# Designing a nanobody against SepF

The target is the cell division protein SepF from an unclassified Methanobrevibacter, possibly just one domain of it. The site is a face where helices meet strands, and the binder is a nanobody of 112 residues.

Target sequence: MITPEQSFYEIVLIRPKTLDDINYMVDQILEEKNPIIVDLSFLEKESEANFKLAGDKIRQMRTKYGAQALLLTRSEDKNLIILSPRKVKLVNKG

Starting nanobody: EVQLVESGGGLVQAGGSLRLSCVASGITVSDDAMAWYRQPPGNERDWVATIGNGGPSYADSVKGRFTVSRDNAKNTLYLQMNSLEPEDTATYYCWDILWSIWGQGTLVTVSS

Modelled complex:
Amino acid sequence: MITPEQSFYEIVLIRPKTLDDINYMVDQILEEKNPIIVDLSFLEKESEANFKLAGDKIRQMRTKYGAQALLLTRSEDKNLIILSPRKVKLVNKG
Amino acid sequence: EVQLVESGGGLVQAGGSLRLSCVASGITVSDDAMAWYRQPPGNERDWVATIGNGGPSYADSVKGRFTVSRDNAKNTLYLQMNSLEPEDTATYYCWDILWSIWGQGTLVTVSS
Repeated sequence: MITPEQSFYEIVLIRPKTLDDINYMVDQILEEKNPIIVDLSFLEKESEANFKLAGDKIRQMRTKYGAQALLLTRSEDKNLIILSPRKVKLVNKG
Repeated sequence: EVQLVESGGGLVQAGGSLRLSCVASGITVSDDAMAWYRQPPGNERDWVATIGNGGPSYADSVKGRFTVSRDNAKNTLYLQMNSLEPEDTATYYCWDILWSIWGQGTLVTVSS
């Protein structure tokens, strides 16, 4: 019997709304070593404190753990960045 | 230490123009997404414009009137504001989201 091996890679899109969502973002980079797309628009509009906290966490991951970040798009309703762990390079081919 | 220092604000009549500057130290403005926000008196802080590697983006209320740009040699972010309206009156802040840091702000007052 031949059992096909299936694998897939997921990149999660999250729009953080709570502290738990911010913690999930951090865990994906630091613990799970997965890239993640983050829409900061809810925090930016609804919670200045959590918007600041998310920014501080992204900075810490970049400066202390070698994470990378790139702005994907910004509009009235979207503030999308992609975050990657150190070993997943982000390349902007322009 | 990372710092952002805004300048160029002042009093201007409706229809006038101003150029704001944000001088950065401790970071390289060319590599990060940089943004302008504004806080009207007694109101919440609103996004105005962002410039990243994909170019600029603008809030609907300022499209066609404001232009964000940067001068990498001077490590400076600019906001050119034309056709100013009294509703543009606010303290304008420079922001680097990846460093999570604000400047002190520069006040723009647009009189009728």

Both chains are numbered sequentially, with no antibody numbering scheme. On SepF, the site includes a helical stretch from Phe51 to Thr63, strand residues from Ala69 to Ser75, Asn79 and Ile81, and the loop residues Glu76 and Asn92. Nothing here is measured in a lab: the structures and outcomes all come from computer prediction.

Each round makes substitutions in the template, the best nanobody so far, and is compared with it. Substitutions carry forward only when a variant becomes the new template.

## CDR3 and the SepF helix

Q: In round 1, what do D32E, N53Q and L98F do?

A: The variant scores above the starting design and becomes the template. In CDR3, Leu98 lies against target Arg62 and Ala69, while the larger Phe98 also reaches Ile58, Leu70, Leu71 and Ile81, a hydrophobic patch well suited to an aromatic ring. In CDR1, Glu32 forms a salt bridge with target Arg62, where the shorter Asp32 has no stable partner. In CDR2, Gln53 turns a glancing contact with target Asn92 into a hydrogen bond. Any of these gains could contribute.

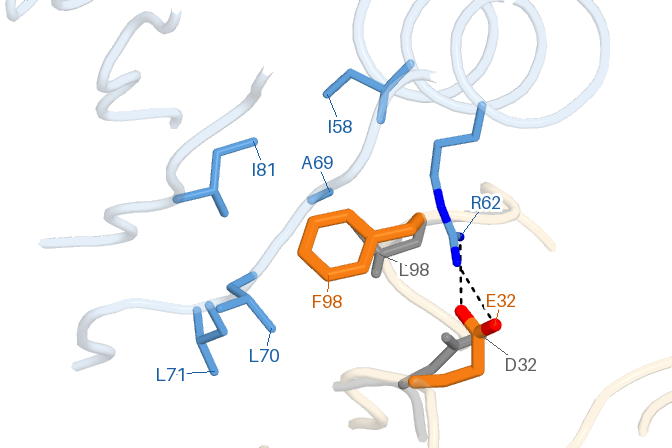
L98F and D32E beside target Arg62, Leu71 and Ile81, with old side chains gray, new ones orange and target residues blue. Each close-up shows one of several predicted models, with close polar atoms joined by dashes; the description keeps to bonds found in a majority of the models.

Q: How does round 2 fare with A59Y, F98L and W99Q?

A: It scores far below the template. Leu98 gives up target Ile58, Leu70, Leu71 and Ile81, and Gln99 keeps tryptophan's contact with target Arg59 but loses Thr63. Tyr59, in CDR2, settles against target Glu76, which apparently cannot offset the thinner CDR3 packing.

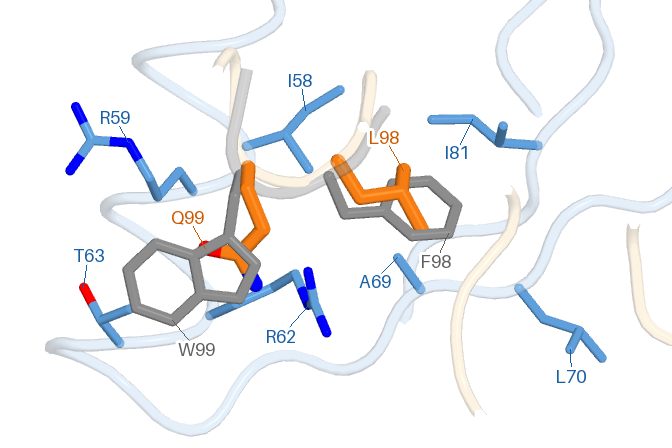
F98L and W99Q with target Ile58, Arg59, Arg62 and Thr63.

Q: What comes of Q53T, W99D and S100Y in round 3?

A: The variant scores about level with the template, which stays. Asp99 trades packing on target Arg59 and Thr63 for a salt bridge with Arg62, while binder Glu32 loses its own bridge to that arginine. Tyr100 rests on target Lys52 and Gly55 without serine's hydrogen bond to Asp56, and Thr53 touches target Asn92 without bonding. Gains and losses may cancel.

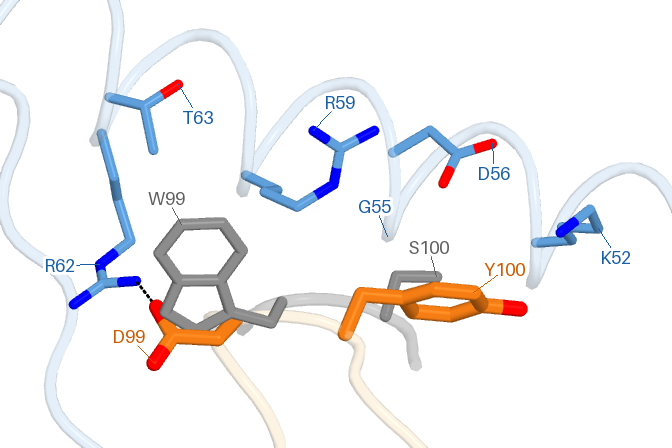
S100Y and W99D with target Lys52, Gly55, Asp56 and Arg62.

Q: Round 4 brings S57Y, F98R and W99E. What happens?

A: The calculation disfavors them. Arg98 leaves the hydrophobic patch and puts a positive charge beside target Arg62, a likely penalty. Glu99 pairs with target Arg59, but the bridge from binder Glu32 disappears. In CDR2, Tyr57 spreads over target Leu71, Thr73 and Arg74, hydrogen bonding to the backbone of Leu72 where serine uses that of Arg74.

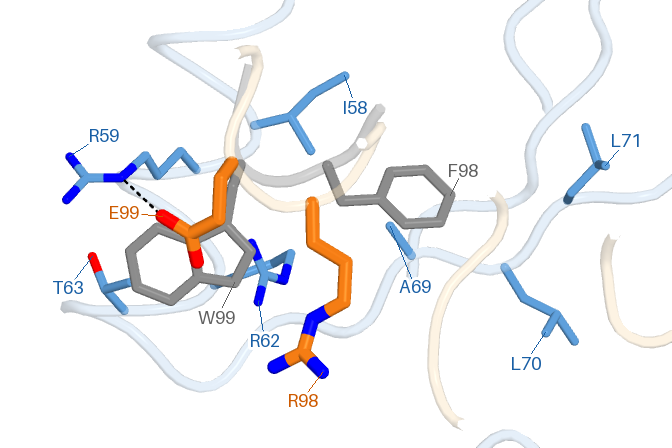
F98R and W99E with target Arg59, Arg62 and Leu71.

Q: What does S100K do on its own in round 5?

A: This variant is expected to be a far weaker binder, and it has no reliable predicted placement. Ser100 sits against target Gly55, with hydrogen bonds to Lys52 and Asp56. Since round 3 accommodates tyrosine here, size alone seems an unlikely cause. A positive charge near target Lys52 and Arg59 may be the trouble.

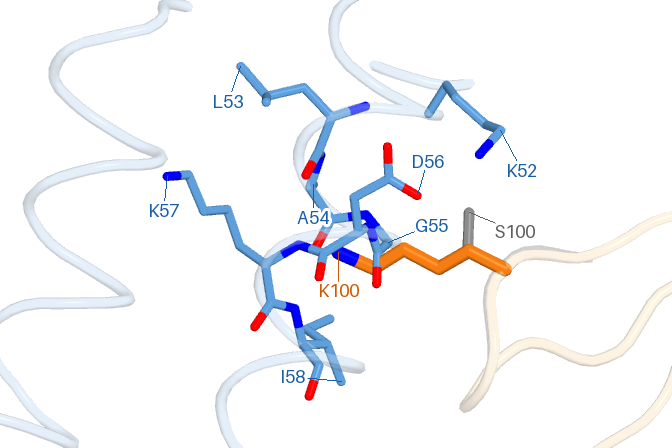
S100K laid onto the template's pose, near target Lys52, Gly55 and Asp56.

Q: Where do T50I, A59D and W99H leave round 6?

A: The design scores far below the template, with no trustworthy pose. In the template, binder Thr50 meets target Arg74, Ala59 grazes target Glu76, and Trp99 covers target Arg59 and Thr63. Asp59 might repel Glu76, but without new contacts to inspect, the cause remains open.

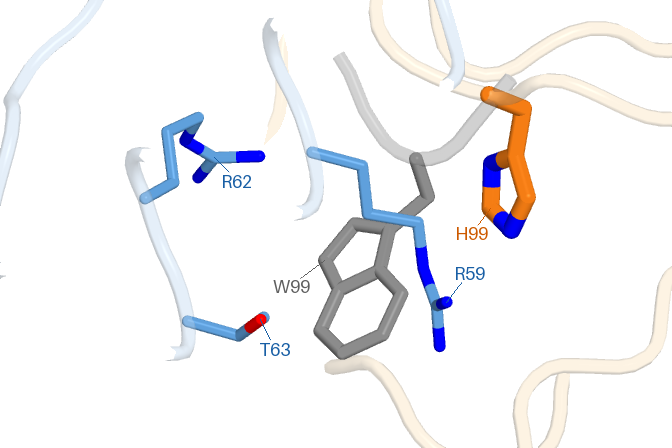
W99H with target Arg59, Arg62 and Thr63.

## CDR2 and the SepF strands

Q: How do G52V, Q53L and S57K play out in round 7?

A: Together they score below the template. Val52 adds packing on target Leu71 and Thr73, where glycine hardly makes contact. However, Leu53 cannot form glutamine's hydrogen bond to target Asn92, and Lys57 loses serine's bond to the backbone of target Arg74 while bringing a like charge. The polar losses may outweigh the added packing.

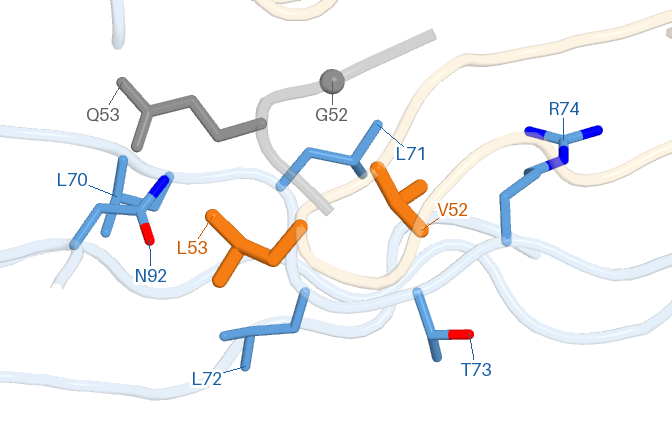
Q53L and G52V with target Leu71, Thr73 and Asn92.

Q: What is the effect of Q53Y, S57Q and F98N in round 8?

A: The calculation strongly disfavors this set. Small, polar Asn98 keeps target Arg62 but abandons the hydrophobic patch. Tyr53 lies on target Leu70 and Asn92 without a hydrogen bond, and Gln57 only brushes target Arg74. Binder Ser100 gains bonds to the helix backbone, seemingly too little to compensate.

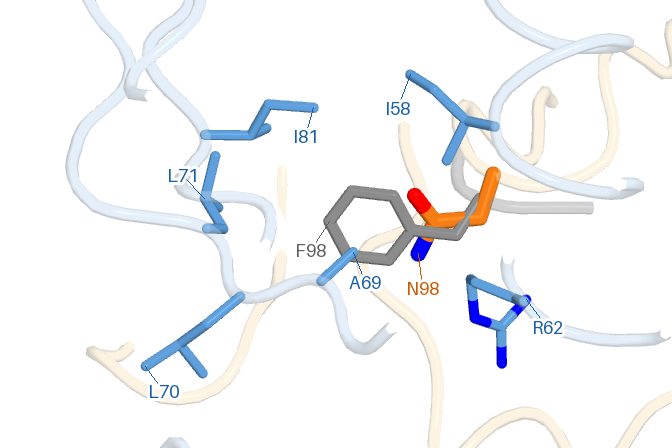
F98N with target Ile58, Arg62, Leu70, Leu71 and Ile81.

Q: What does G54L do on its own in round 9?

A: The variant is expected to be a stronger binder and becomes the template. Gly54 has no lasting contact with SepF, whereas Leu54 packs against target Leu72. The gain belongs to this substitution, probably because the two leucines shield each other from water.

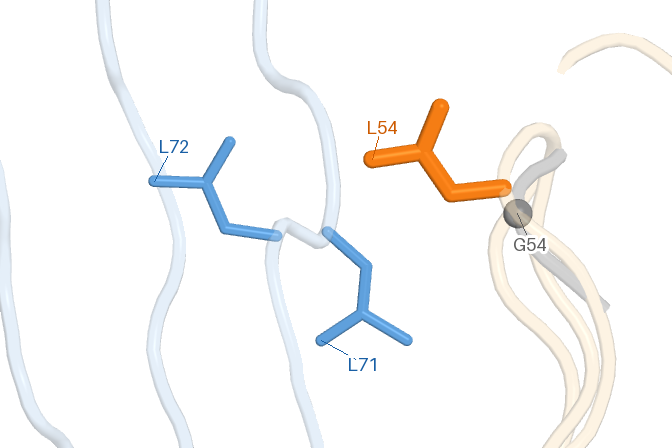
G54L with target Leu71 and Leu72.

Q: Round 10 combines T28D, V29I and W99F. How does it compare?

A: The calculation finds little difference, so the template stays. Binder positions 28 and 29, in CDR1, make no consistent contact with SepF before or after. Phe99 covers target Arg59 and Thr63 as tryptophan does, though the backbone hydrogen bond to Arg59 is gone. The smaller ring seems adequate.

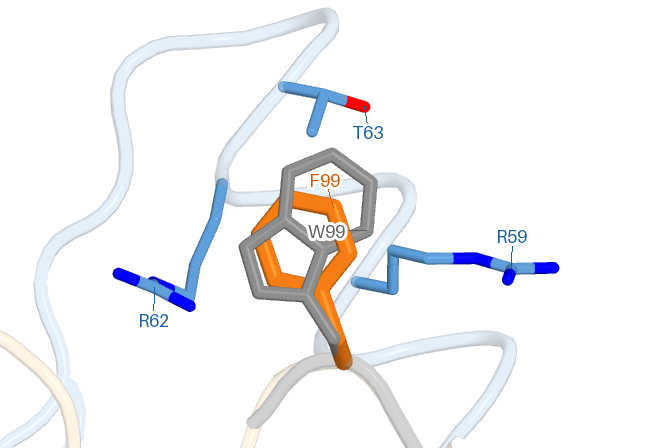
W99F with target Arg59, Arg62 and Thr63.

Q: What follows from D31Y, L54G and A59G in round 11?

A: The design scores below the template. Returning to Gly54 removes the packing on target Leu72, the likeliest cause given round 9. Tyr31 finds no steady partner where aspartate skims target Arg62, and Gly59, like alanine, hardly meets target Glu76.

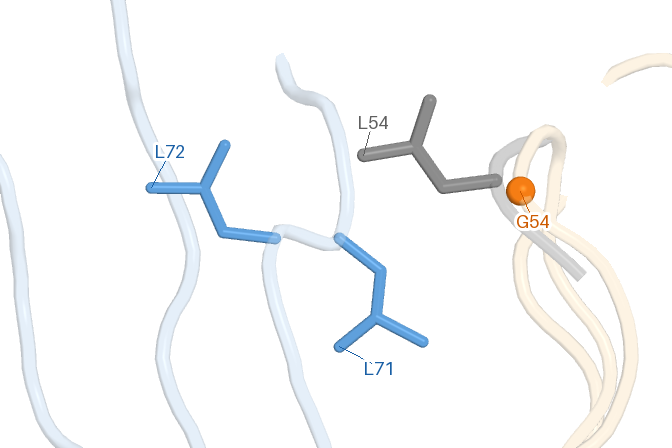
L54G with target Leu71 and Leu72.

## CDR3 and the flanking loops

Q: How does round 12 turn out with T28D, I97E and W99F?

A: The calculation favors it, and it becomes the template. In CDR3, Ile97 only grazes target Leu71, whereas Glu97 hydrogen bonds to target Asn79. Phe99 now lies on target Arg62 as well as Arg59 and Thr63, and Asp28 stays clear of SepF. Round 10 shares T28D and W99F without a gain, which points to I97E, although that round also carries V29I.

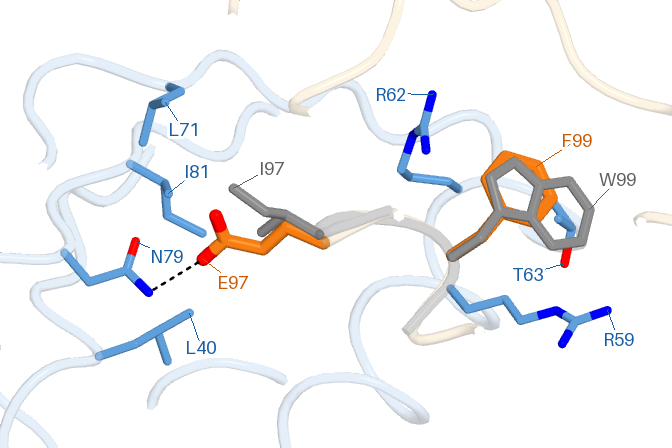
W99F and I97E with target Arg59, Arg62, Thr63 and Asn79.

Q: In round 13, what do D31R, Q53Y and S57E bring?

A: The variant is expected to be a weaker binder. Tyr53 keeps glutamine's packing on target Leu70 but loses the hydrogen bond to Asn92. Glu57 loses the bond to the backbone of target Arg74 and forms no salt bridge in return. Arg31, like aspartate, stays at the fringe of target Arg62. The missing hydrogen bonds are a plausible cause.

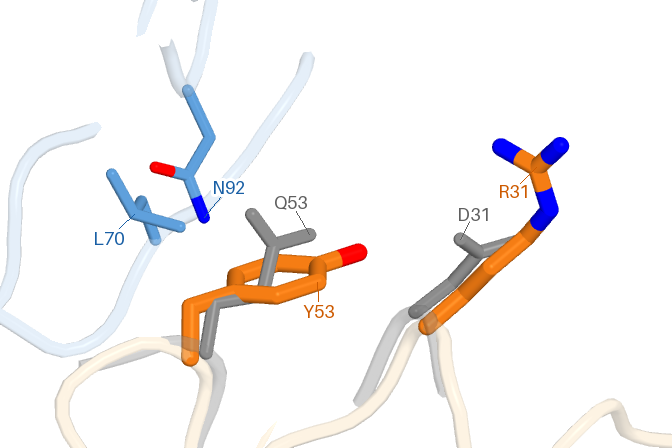
Q53Y and D31R, with target Leu70 and Asn92.

Q: What does F98D do on its own in round 14?

A: It scores far below the template, and the prediction cannot place the nanobody with confidence. Phe98 nestles among target Arg62, Ala69, Leu70, Leu71 and Ile81. Aspartate might seem a partner for the arginine, but it is too short to cover this patch, and burying its charge among hydrophobic residues is probably costly.

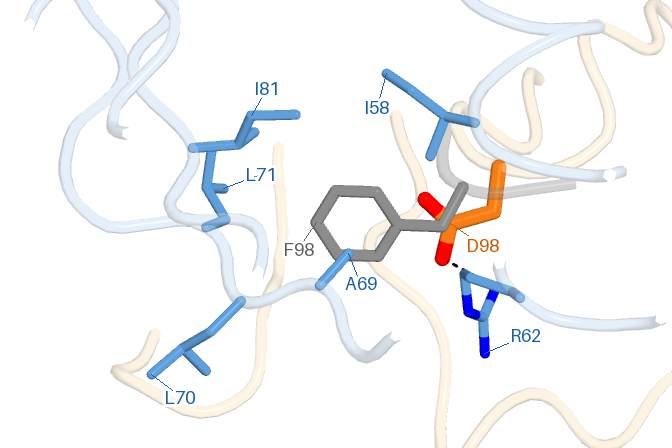
F98D with target Arg62, Ala69, Leu70, Leu71 and Ile81.

Q: How do T50D, S57Q and E97Q fare in round 15?

A: They are heavily disfavored by the calculation. Asp50 adds a salt bridge to threonine's contact with target Arg74, and Gln97 keeps the hydrogen bond to target Asn79. Binder Gln53 even gains backbone bonds to the strand. Against that, Gln57 loses the bond to the backbone of target Arg74, and binder Phe99 slips off target Arg62. These contacts do not readily explain so large a drop.

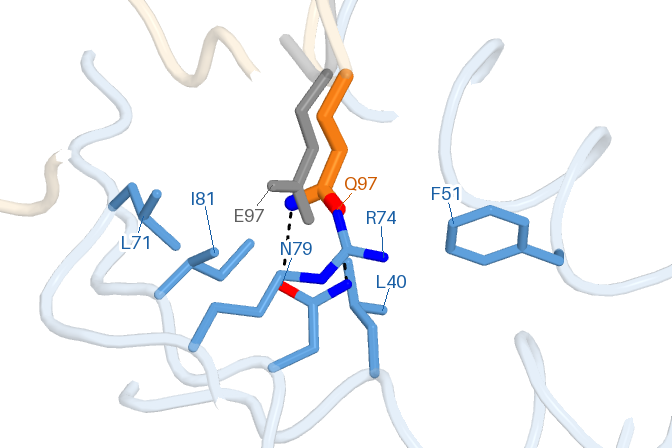
E97Q with target Leu71, Arg74, Asn79 and Ile81.

## The hydrophobic patch and its rim

Q: Round 16 introduces A59H, E97H and F98V. What results?

A: The design scores far below the template. His59 gains a hydrogen bond to target Glu76, while binder Asp60 loses its own. His97 keeps the bond to target Asn79 and adds packing on Leu71 and Ile81. Val98 touches target Ile58, Arg62 and Ala69 but falls short of Leu70, Leu71 and Ile81, suggesting that hydrophobicity without the ring's reach is insufficient.

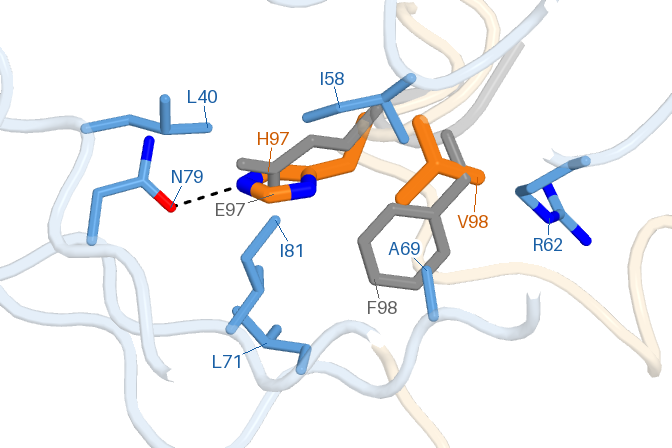
F98V and E97H with target Ile58, Leu71, Asn79 and Ile81.

Q: What happens with A33D, F98G and F99G in round 17?

A: A much weaker binder is expected. Without their rings, binder positions 98 and 99 merely skim the target helix, and paired glycines probably loosen the loop. Binder Glu97 also loses its bond to target Asn79. Asp33 takes over alanine's contact with target Leu71, placing a charge against a nonpolar side chain.

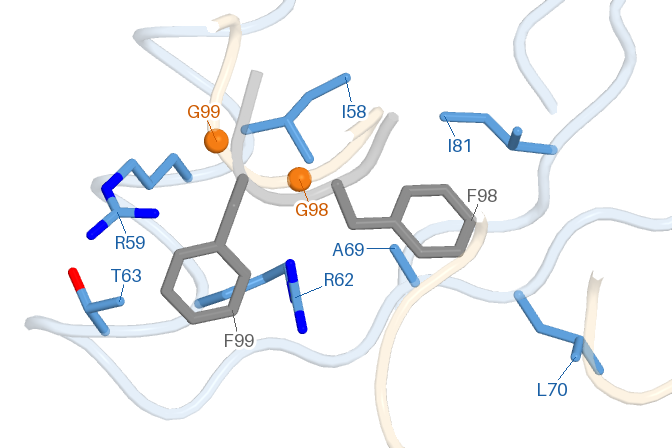
F98G and F99G with target Arg59, Arg62, Thr63 and Ile81.

Q: What do A59T, F99Q and S100Q do in round 18?

A: The variant scores roughly even with the template, which stays. Gln99 only brushes target Arg59, Arg62 and Thr63, where phenylalanine packs. Thr59 gains a hydrogen bond to target Glu76, and Gln100 rests on target Gly55 as serine does. Glutamine at 99 is tolerable here, which casts suspicion on the other substitutions of round 2, especially F98L.

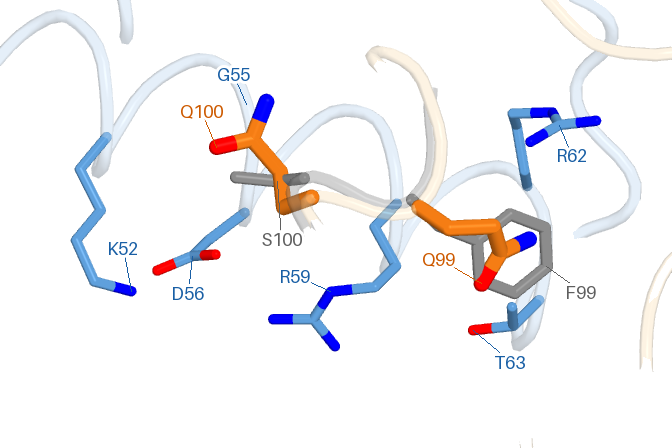
F99Q and S100Q with target Gly55, Arg59, Arg62 and Thr63.

Q: How does round 19 go with E32Y, S57D and F98L?

A: It scores far below the template and yields no dependable pose. Tyr32 cannot make glutamate's salt bridge with target Arg62, Asp57 replaces the serine bonded to the backbone of target Arg74, and Leu98 covers less of the patch in earlier structures. Their separate shares are unknown.

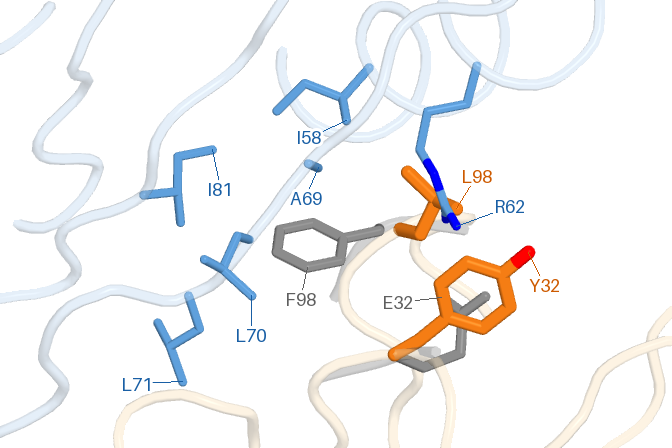
F98L and E32Y laid onto the template's pose, near target Arg62, Leu71 and Ile81.

## What SepF wants from a binder

The best design is the template from round 12, carrying T28D, D32E, N53Q, G54L, I97E, L98F and W99F. It scores far above the start, with a confidently predicted interface.

Final nanobody: EVQLVESGGGLVQAGGSLRLSCVASGIDVSDEAMAWYRQPPGNERDWVATIGQLGPSYADSVKGRFTVSRDNAKNTLYLQMNSLEPEDTATYYCWDEFFSIWGQGTLVTVSS

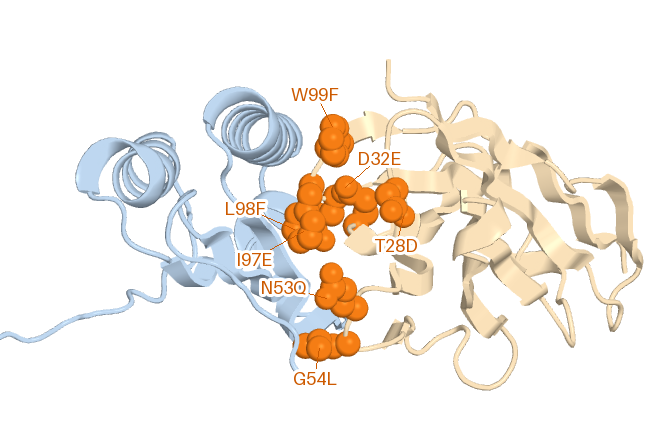
The whole final complex, with SepF pale blue, the nanobody pale orange and side chains that differ from the start as orange spheres.

The predictions favor phenylalanine at binder position 98, spanning target Arg62 and the hydrophobic patch of Ala69, Leu70, Leu71 and Ile81. Every variant that replaces it scores lower. They also favor leucine at binder position 54, against target Leu72.

Around this packing, the favored design places polar partners: Glu32 for target Arg62, Gln53 for Asn92, Glu97 for Asn79, and Ser57 for the backbone of Arg74. Every variant replacing Ser57 is disfavored, though none of these positions is tested alone. The unchanged binder residues Tyr37, Trp47 and Trp95 complete the interface, meeting target Glu44, the Arg74 to Glu76 stretch and Phe51, respectively.

Binder positions 99 and 100 appear more forgiving, with phenylalanine and serine in the best design. The predictions argue against lysine at 100, against smaller or charged residues at 98, and against giving up the hydrophobic packing for an extra salt bridge or hydrogen bond.